User: The target is a DUF5071 domain-containing protein from Lachnospiraceae.

Target sequence: MSAVIDNLISKEEYNIYVNEYIRDEKLCELAFLLEKEDDNLETYFNTRRYKSKFLWVNILYIIERMSYVKRIEYIPFLIEFLQDVNWPVFRYTISSLMSYKKTDLVPFVEQALWTAYRDDDEMWIAGIARLMEKDNIKQQDFKNPETYDLLKYRDF

Starting minibinder: SEEKKEEYKKLAEKKLEEFLESLNDLNISPERLKKLKKKVKKRFEKRVEKDLETYFPADLEDFERYMDYFLPNLREDIEESLDRDEDR

Structure prediction before any mutation:
């Protein structure tokens, strides 16, 4: 956790936890600094620090301004934002995930489907199914073709 | 706190009742509508409970804003689900 980043975020125009309207140049500054950190999920991207679910999109705005190599590290975290199709971040998360190469994305989609199945998380399976439909992910894209059968457990 | 959770649940129940009433204008049979409402109510209550476990809104106003955001989206999801059933 960095004192420089903490000081910057405390300013209204950079405050990702409460400001829904952070300008592009501020998001770029935050992304540049946060890309160098390796514990963002526990700190600055910890959703419990955010005033409401409407603010979670600030996390996606920052991640999309990072280098591709760093963005890959967040694929599992982004897939967790698909847990409820009704979350404010859901549609933007779909768009963000569609920007990845399939070879980088699909292994994590497969992992998430099995995790959601083990957890009996029918809403999460439905969200992942929406990603698969939008990004044209098919049964043959999975390492294990049986993964595709899990879609029958989605709630809607 | 437990008092805040109960307050949020009461708001969610009010919003759910209003939402279920709005589904009456769907062009489906009364029997199918009754089954749909039962399924929607069950899934909605499960979603609220999950949200309160994983996320705690700062206040009731933020929670109400969230409810007013997601219910129209849920309506879209229901309509898409009905279309998929017709395509089978």
């Amino acid at each position: 956790m960095s004192a420089v980043i903490d000081n910057l975020i405390s300013k209204e125009e950079y405050n990702i936890y409460v400001n829904e309207y952070i300008r592009d140049e501020k998001l770029c500054e935050l992304a540049f600094l946060l890309e160098k950190e390796d514990d963002n999920l526990e700190t600055y991207f910890n959703t419990r620090r955010y005033k409401s679910k409407f603010l979670w999109v600030n996390i996606l705005y920052i991640i999309e301004r990072m280098s591709y190599v760093k963005r890959i590290e967040y694929i599992p975290f982004l897939i967790e934002f698909l847990q409820d199709v009704n979350w404010p971040v859901f549609r933007y998360t779909i768009s963000s995930l569609m920007s990845y190469k399939k070879t980088d994305l699909v292994p994590f989609v497969e992992q998430a489907l099995w995790t959601a199945y083990r957890d009996d998380d029918e809403m999460w399976i439905a969200g992942i199914a929406r990603l698969m439909e939008k990004d044209n992910i098919k049964q043959q894209d999975f390492k294990n073709p049986e993964t595709y059968d899990l879609l029958k457990y989605r709630d809607f | 706190s437990e008092e805040k959770k109960e307050e949020y649940k009461k708001l969610a129940e009010k919003k759910l009742e209003e939402f279920l009433e709005s589904l009456n204008d769907l062009n489906i049979s009364p029997e199918r509508l009754k089954k749909l409402k039962k399924k929607v109510k069950k899934r909605f209550e499960k979603r609220v409970e999950k949200d309160l476990e994983t996320y705690f809104p700062a206040d009731l106003e933020d929670f109400e804003r969230y409810m007013d955001y997601f219910l129209p989206n849920l309506r879209e999801d229901i309509e898409e689900s009905l279309d998929r059933d017709e395509d089978r």

Expert: All structures and binding outcomes here come from computation, not measurement.

User: The first trial is F70P, in the binder's third helix. The starting design has no reliable placement, so F70 has no known partners. Does this substitution strengthen binding?

Expert: No, predicted binding stays about the same. The placement remains uncertain, leaving no contacts to interpret. The starting design remains the reference.

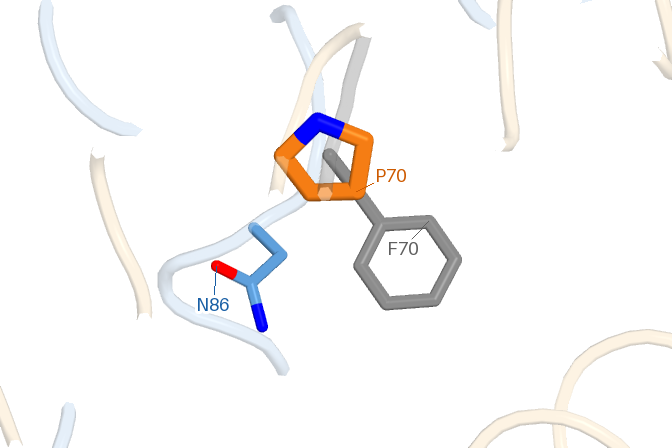
F70P near target N86, with the old side chain gray, the new one orange and target residues blue. These views use one predicted model apiece and draw its polar contacts as dashes; the text counts only contacts that most of the models share.

User: Tell me whether N73S, at another third-helix position without known partners, improves affinity.

Expert: Yes, predicted affinity improves. The binder now has a credible placement, with S73 resting against target N86 and hydrogen bonding to it through both backbone and side chain. A small polar residue probably allows this close approach. This becomes the reference.

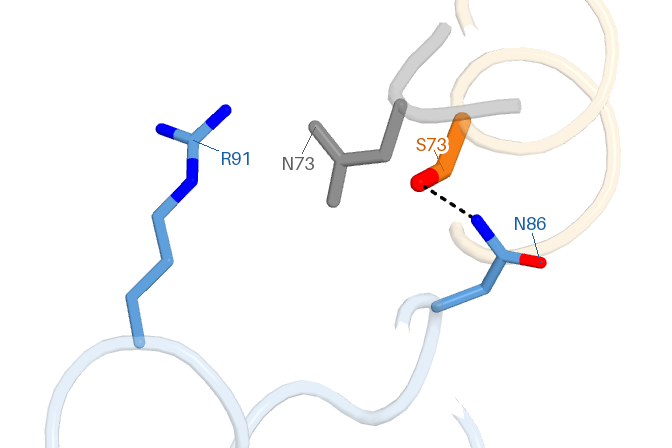
N73S with target N86 and R91.

User: Binder Y66 lies against target K53, W87 and P88, hydrogen bonding to W87. Binder D77 bonds to target N86 and forms a salt bridge with R130. Do Y66W and D77R together tighten or loosen the complex?

Expert: They loosen the modelled complex, and its arrangement becomes uncertain. Tryptophan may be too bulky, or arginine may repel target R130; the pair cannot separate these explanations.

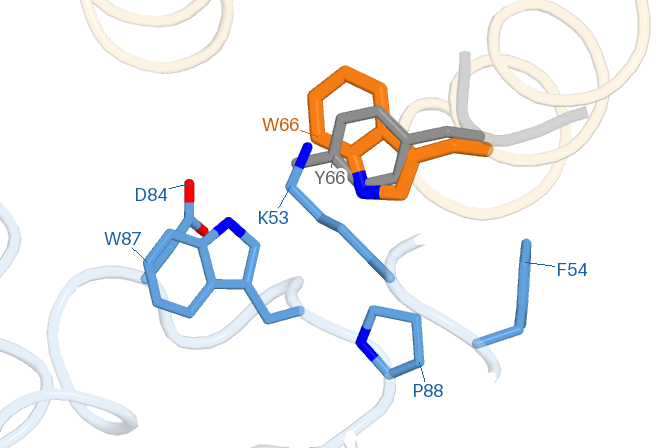
Y66W with target K53, F54, D84, W87 and P88.

User: Binder R65 pairs with target E20 and leans on F54, while binder E76 grazes target R91. Would a variant with R65Q and E76M lose grip?

Expert: Yes, its predicted grip loosens, and no dependable placement remains. Losing the salt bridge to target E20 is a plausible cause, though E76M may contribute.

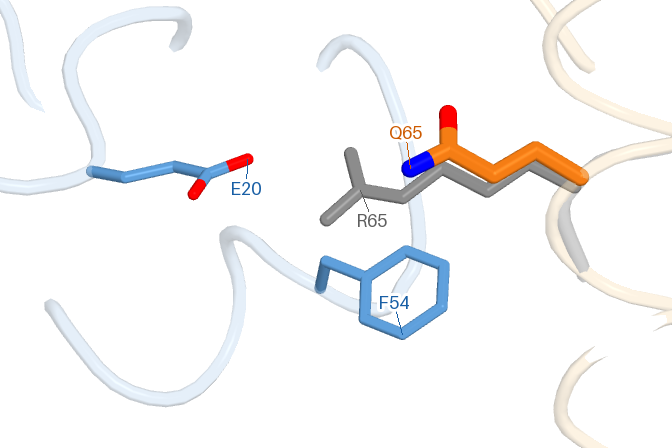
R65Q with target E20 and F54.

User: In the second helix, binder R47 forms a salt bridge with target D84, bonds to Q83's backbone and touches M123. Binder Y69 sits against target F54 and P88. Is R47N with Y69N a gain-of-binding variant?

Expert: No, it is predicted to lose binding. N47 bonds to target N86 and still touches M123, while N69 only skims target N86, W87 and P88. That probably cannot replace a salt bridge and an aromatic contact.

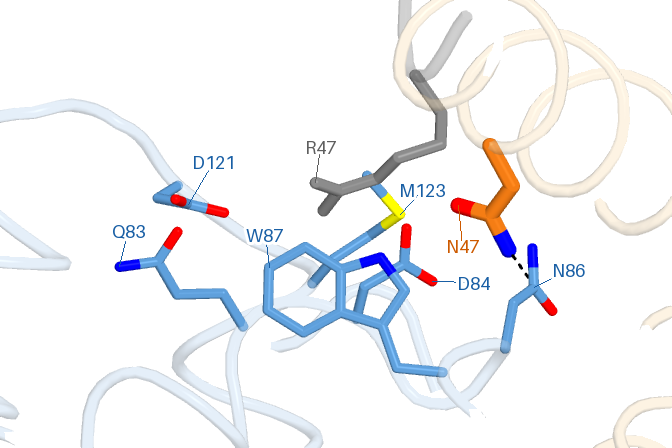
R47N with target Q83, D84, N86, W87, D121 and M123.

User: Binder L74 just brushes target N86. Explain what L74I does to binding.

Expert: It impairs predicted binding and leaves the placement unresolved. So slight a contact hardly explains this; isoleucine's branching may disturb the binder's own helix packing.

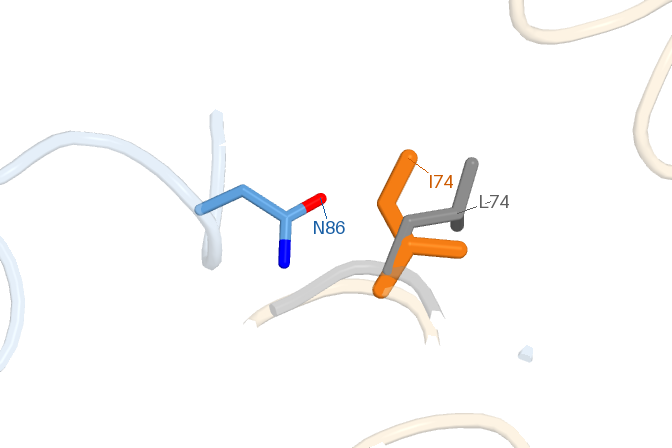
L74I with target N86.

User: Binder V40, in the second helix, grazes target F156. Does V40A strengthen binding?

Expert: No, predicted binding gets weaker. Alanine still grazes target F156, but binder D62 loses its salt bridge to target K51 as other contacts shift. Valine may help hold the helices in position.

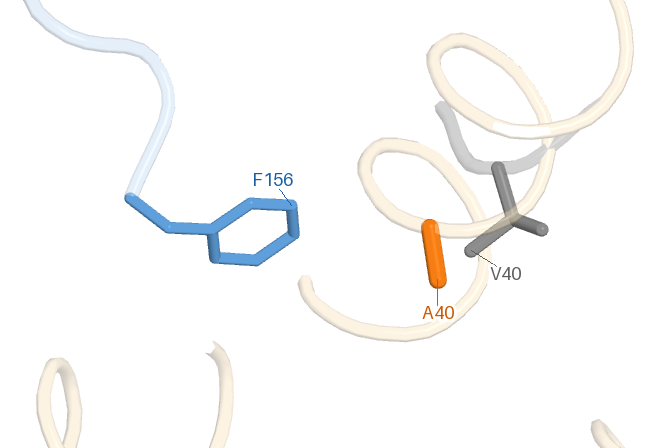
V40A with target F156.

User: Binder K39 rests on target F156, and binder K46 lightly touches target D120. Do K39I and K46R improve affinity?

Expert: No, predicted affinity drops. I39 keeps the contact with target F156, and R46 gains a hydrogen bond to target D120's backbone, so the contacts do not explain the decline.

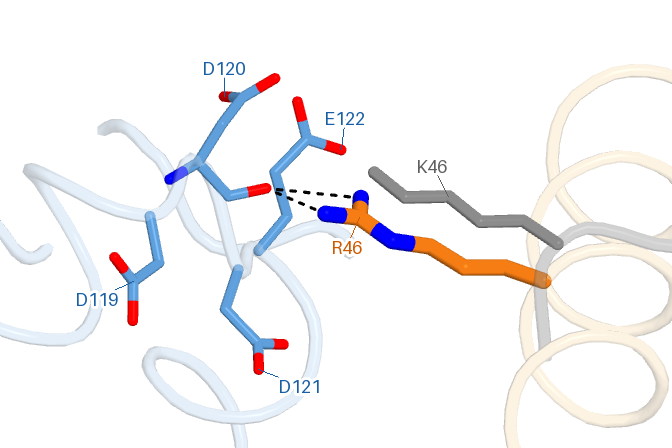
K46R with target D119, D120, D121 and E122.

User: Binder R43 lies against target M123 and forms a salt bridge with D155. Does R43H tighten or loosen the complex?

Expert: It loosens the modelled complex. Histidine touches target M123 and F156 and hydrogen bonds to D155, but the salt bridge is gone. This acidic neighborhood seems to prefer a long, positive side chain.

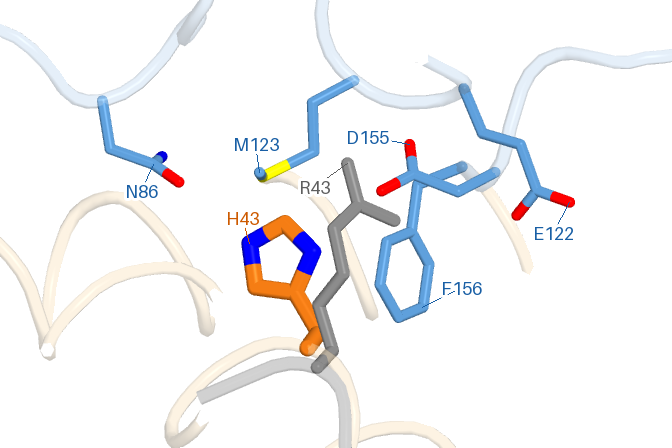
R43H with target N86, E122, M123, D155 and F156.

User: Binder R65 meets target E20 and F54, and binder S73 bonds to target N86. Would R65E with S73R lose grip?

Expert: Yes, the computed grip loosens, and the binder has no clear placement. Glutamate could repel target E20, and arginine could crowd target N86. Either might suffice.

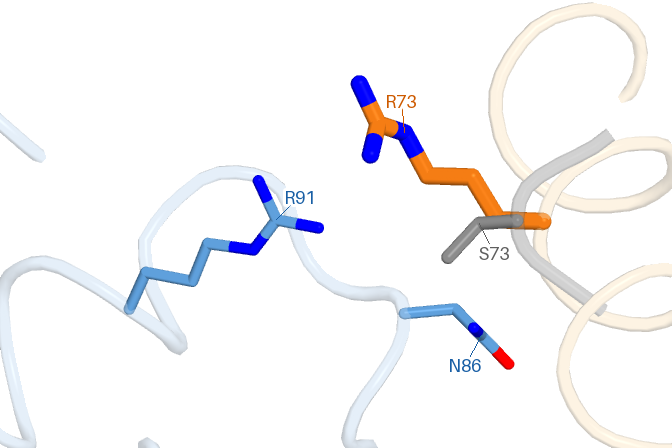
S73R with target N86 and R91.

User: Binder D51, in the second helix, forms a salt bridge with target K53. Is D51N a gain-of-binding variant?

Expert: No, it loses binding in the prediction. Asparagine hydrogen bonds to target K53 and W87. Since it is nearly aspartate's shape, the missing charge is the likely cause.

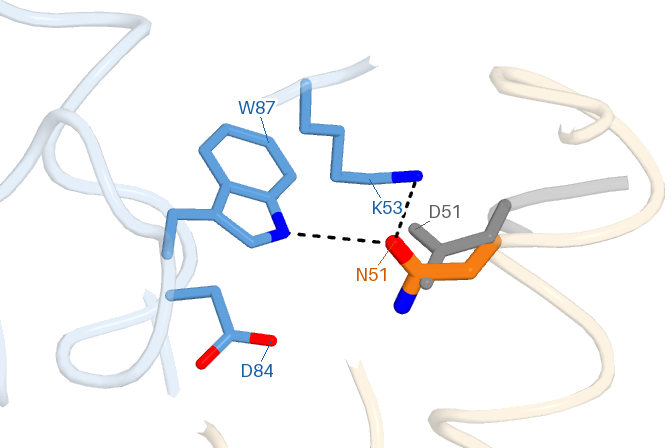
D51N with target K53, D84 and W87.

User: Binder Y66 contacts target K53, W87 and P88, and binder D77 engages target N86 and R130. Explain what Y66E with D77N does.

Expert: It greatly enhances predicted binding. E66 forms a salt bridge with target K53, bonds to its backbone and lies against F54. N77 keeps the bond to target N86 without the R130 bridge, and binder D59 now pairs with target K51. Matching these lysines with acids probably helps, though neither substitution is isolated. This is the new reference.

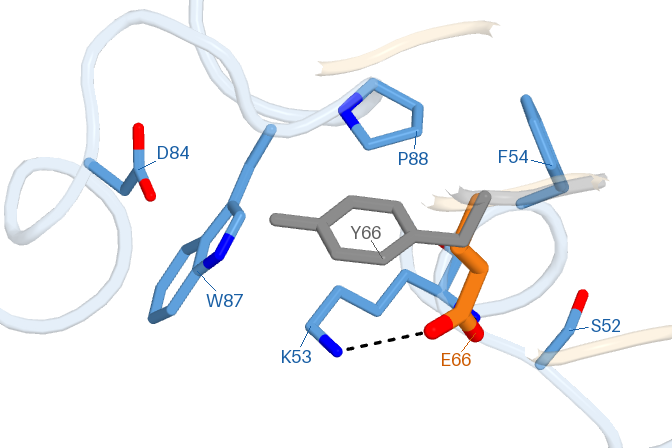
Y66E with target S52, K53, F54, D84, W87 and P88.

User: Binder V40 grazes target F156, and binder N77 bonds to target N86. Do V40I and N77L strengthen binding?

Expert: No, predicted binding weakens. Both new side chains settle against target F156, but leucine cannot hydrogen bond to N86. The added nonpolar contact apparently does not compensate.

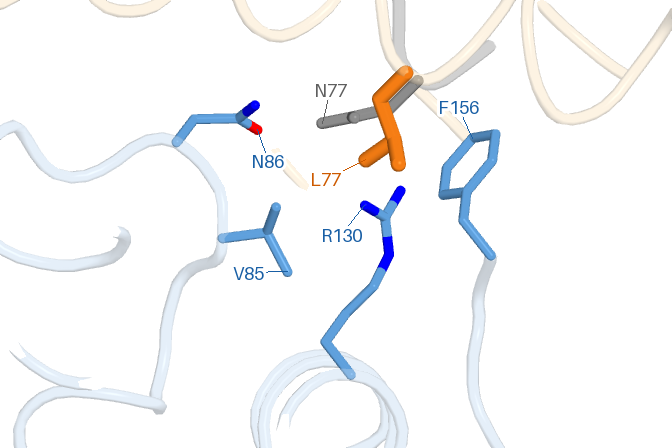
N77L with target V85, N86, R130 and F156.

User: Binder R47 pairs with target D84, and binder Y69 covers target F54 and P88. Tell me whether R47L with Y69L improves affinity.

Expert: No, predicted affinity drops sharply. L47 touches target D84 without balancing its charge, and L69 keeps F54 but loses P88. Binder R43 takes over pairing with D84, while binder D59 loses target K51. As with the asparagines, the charge, the ring or both seem to be missed.

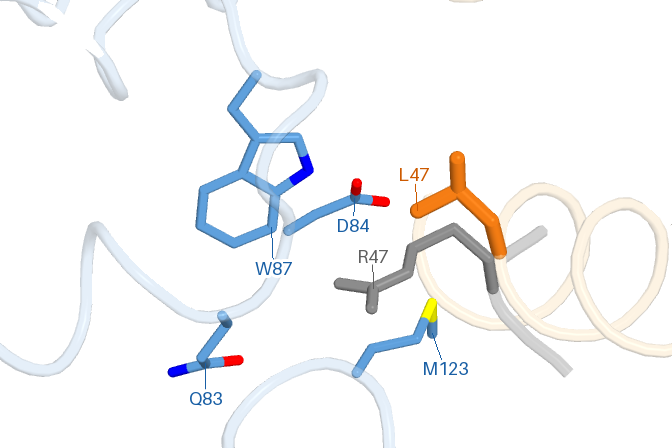
R47L with target Q83, D84, W87 and M123.

User: Binder S81, in the third helix, skims target F156. Does S81R tighten or loosen the complex?

Expert: Neither; the modelled complex is about as tight as before. Arginine also only skims target F156, suggesting a peripheral position. The substitution is not kept.

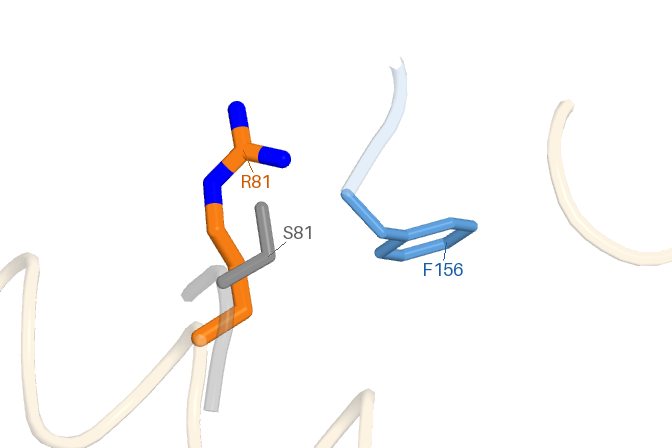
S81R with target F156.

User: In the loop between the second and third helices, binder Y55 rests on target W56 and W87, and binder A58 on target K51. Would Y55G with A58K lose grip?

Expert: No, its predicted grip tightens greatly. G55 only brushes target R48 and K53, but K58 touches target K51, makes a backbone-to-backbone hydrogen bond with it and bonds to R48's backbone. Binder T54 gains a bond to target T47, and binder R43 switches from target D155 to D84. Glycine may let the loop nestle closer, though the credit cannot be divided. This becomes the reference.

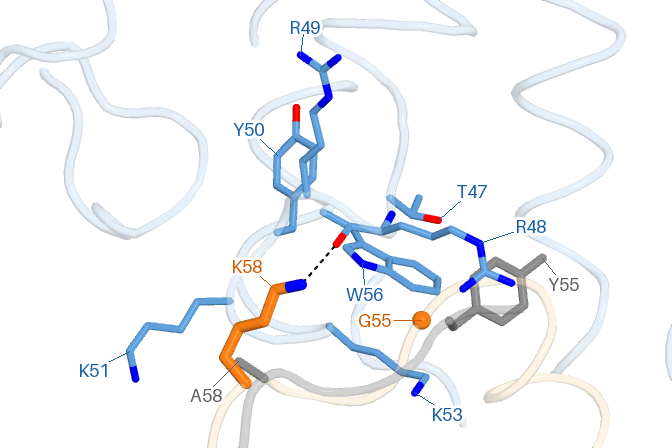
Y55G and A58K with target T47, R48, R49, Y50, K51, K53 and W56.

User: Which design is best overall, and what does this target want?

Expert: The last reference is best, carrying Y55G, A58K, Y66E, N73S and D77N. It has a confidently modelled interface and far better predicted binding than the start.

Final sequence: SEEKKEEYKKLAEKKLEEFLESLNDLNISPERLKKLKKKVKKRFEKRVEKDLETGFPKDLEDFEREMDYFLPSLRENIEESLDRDEDR

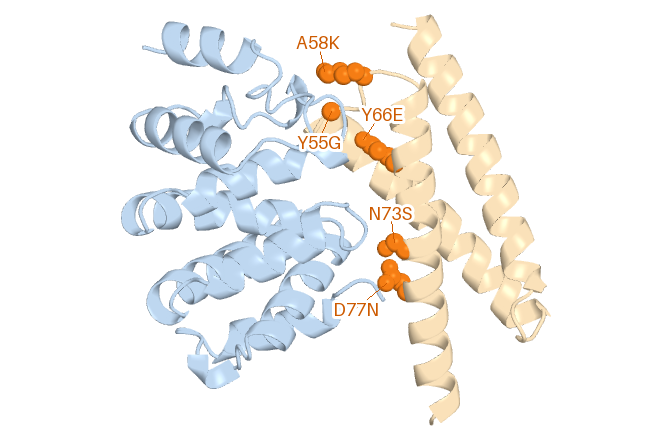
The final complex, target pale blue and binder pale orange, with side chains that differ from the start as orange spheres.

The predictions favor matched charges: binder acids at 51 and 66 for target K53 and at 59 and 62 for K51, with binder arginines at 43 and 47 for target D84 and at 65 for E20. Target N86 suits small polar partners, binder S73 and N77, while target F54 and P88 appear to suit the ring of binder Y69. The binder loop does best with G55 and K58 together, making backbone hydrogen bonds along target T47 to K51.

The predictions discourage removing the charge at binder 43 or 51, shrinking V40 or swapping L74 for isoleucine. On the weaker evidence of paired substitutions, they also discourage replacing binder R47, R65 or Y69, putting bulky residues at 66 or 73, and using arginine or leucine at 77.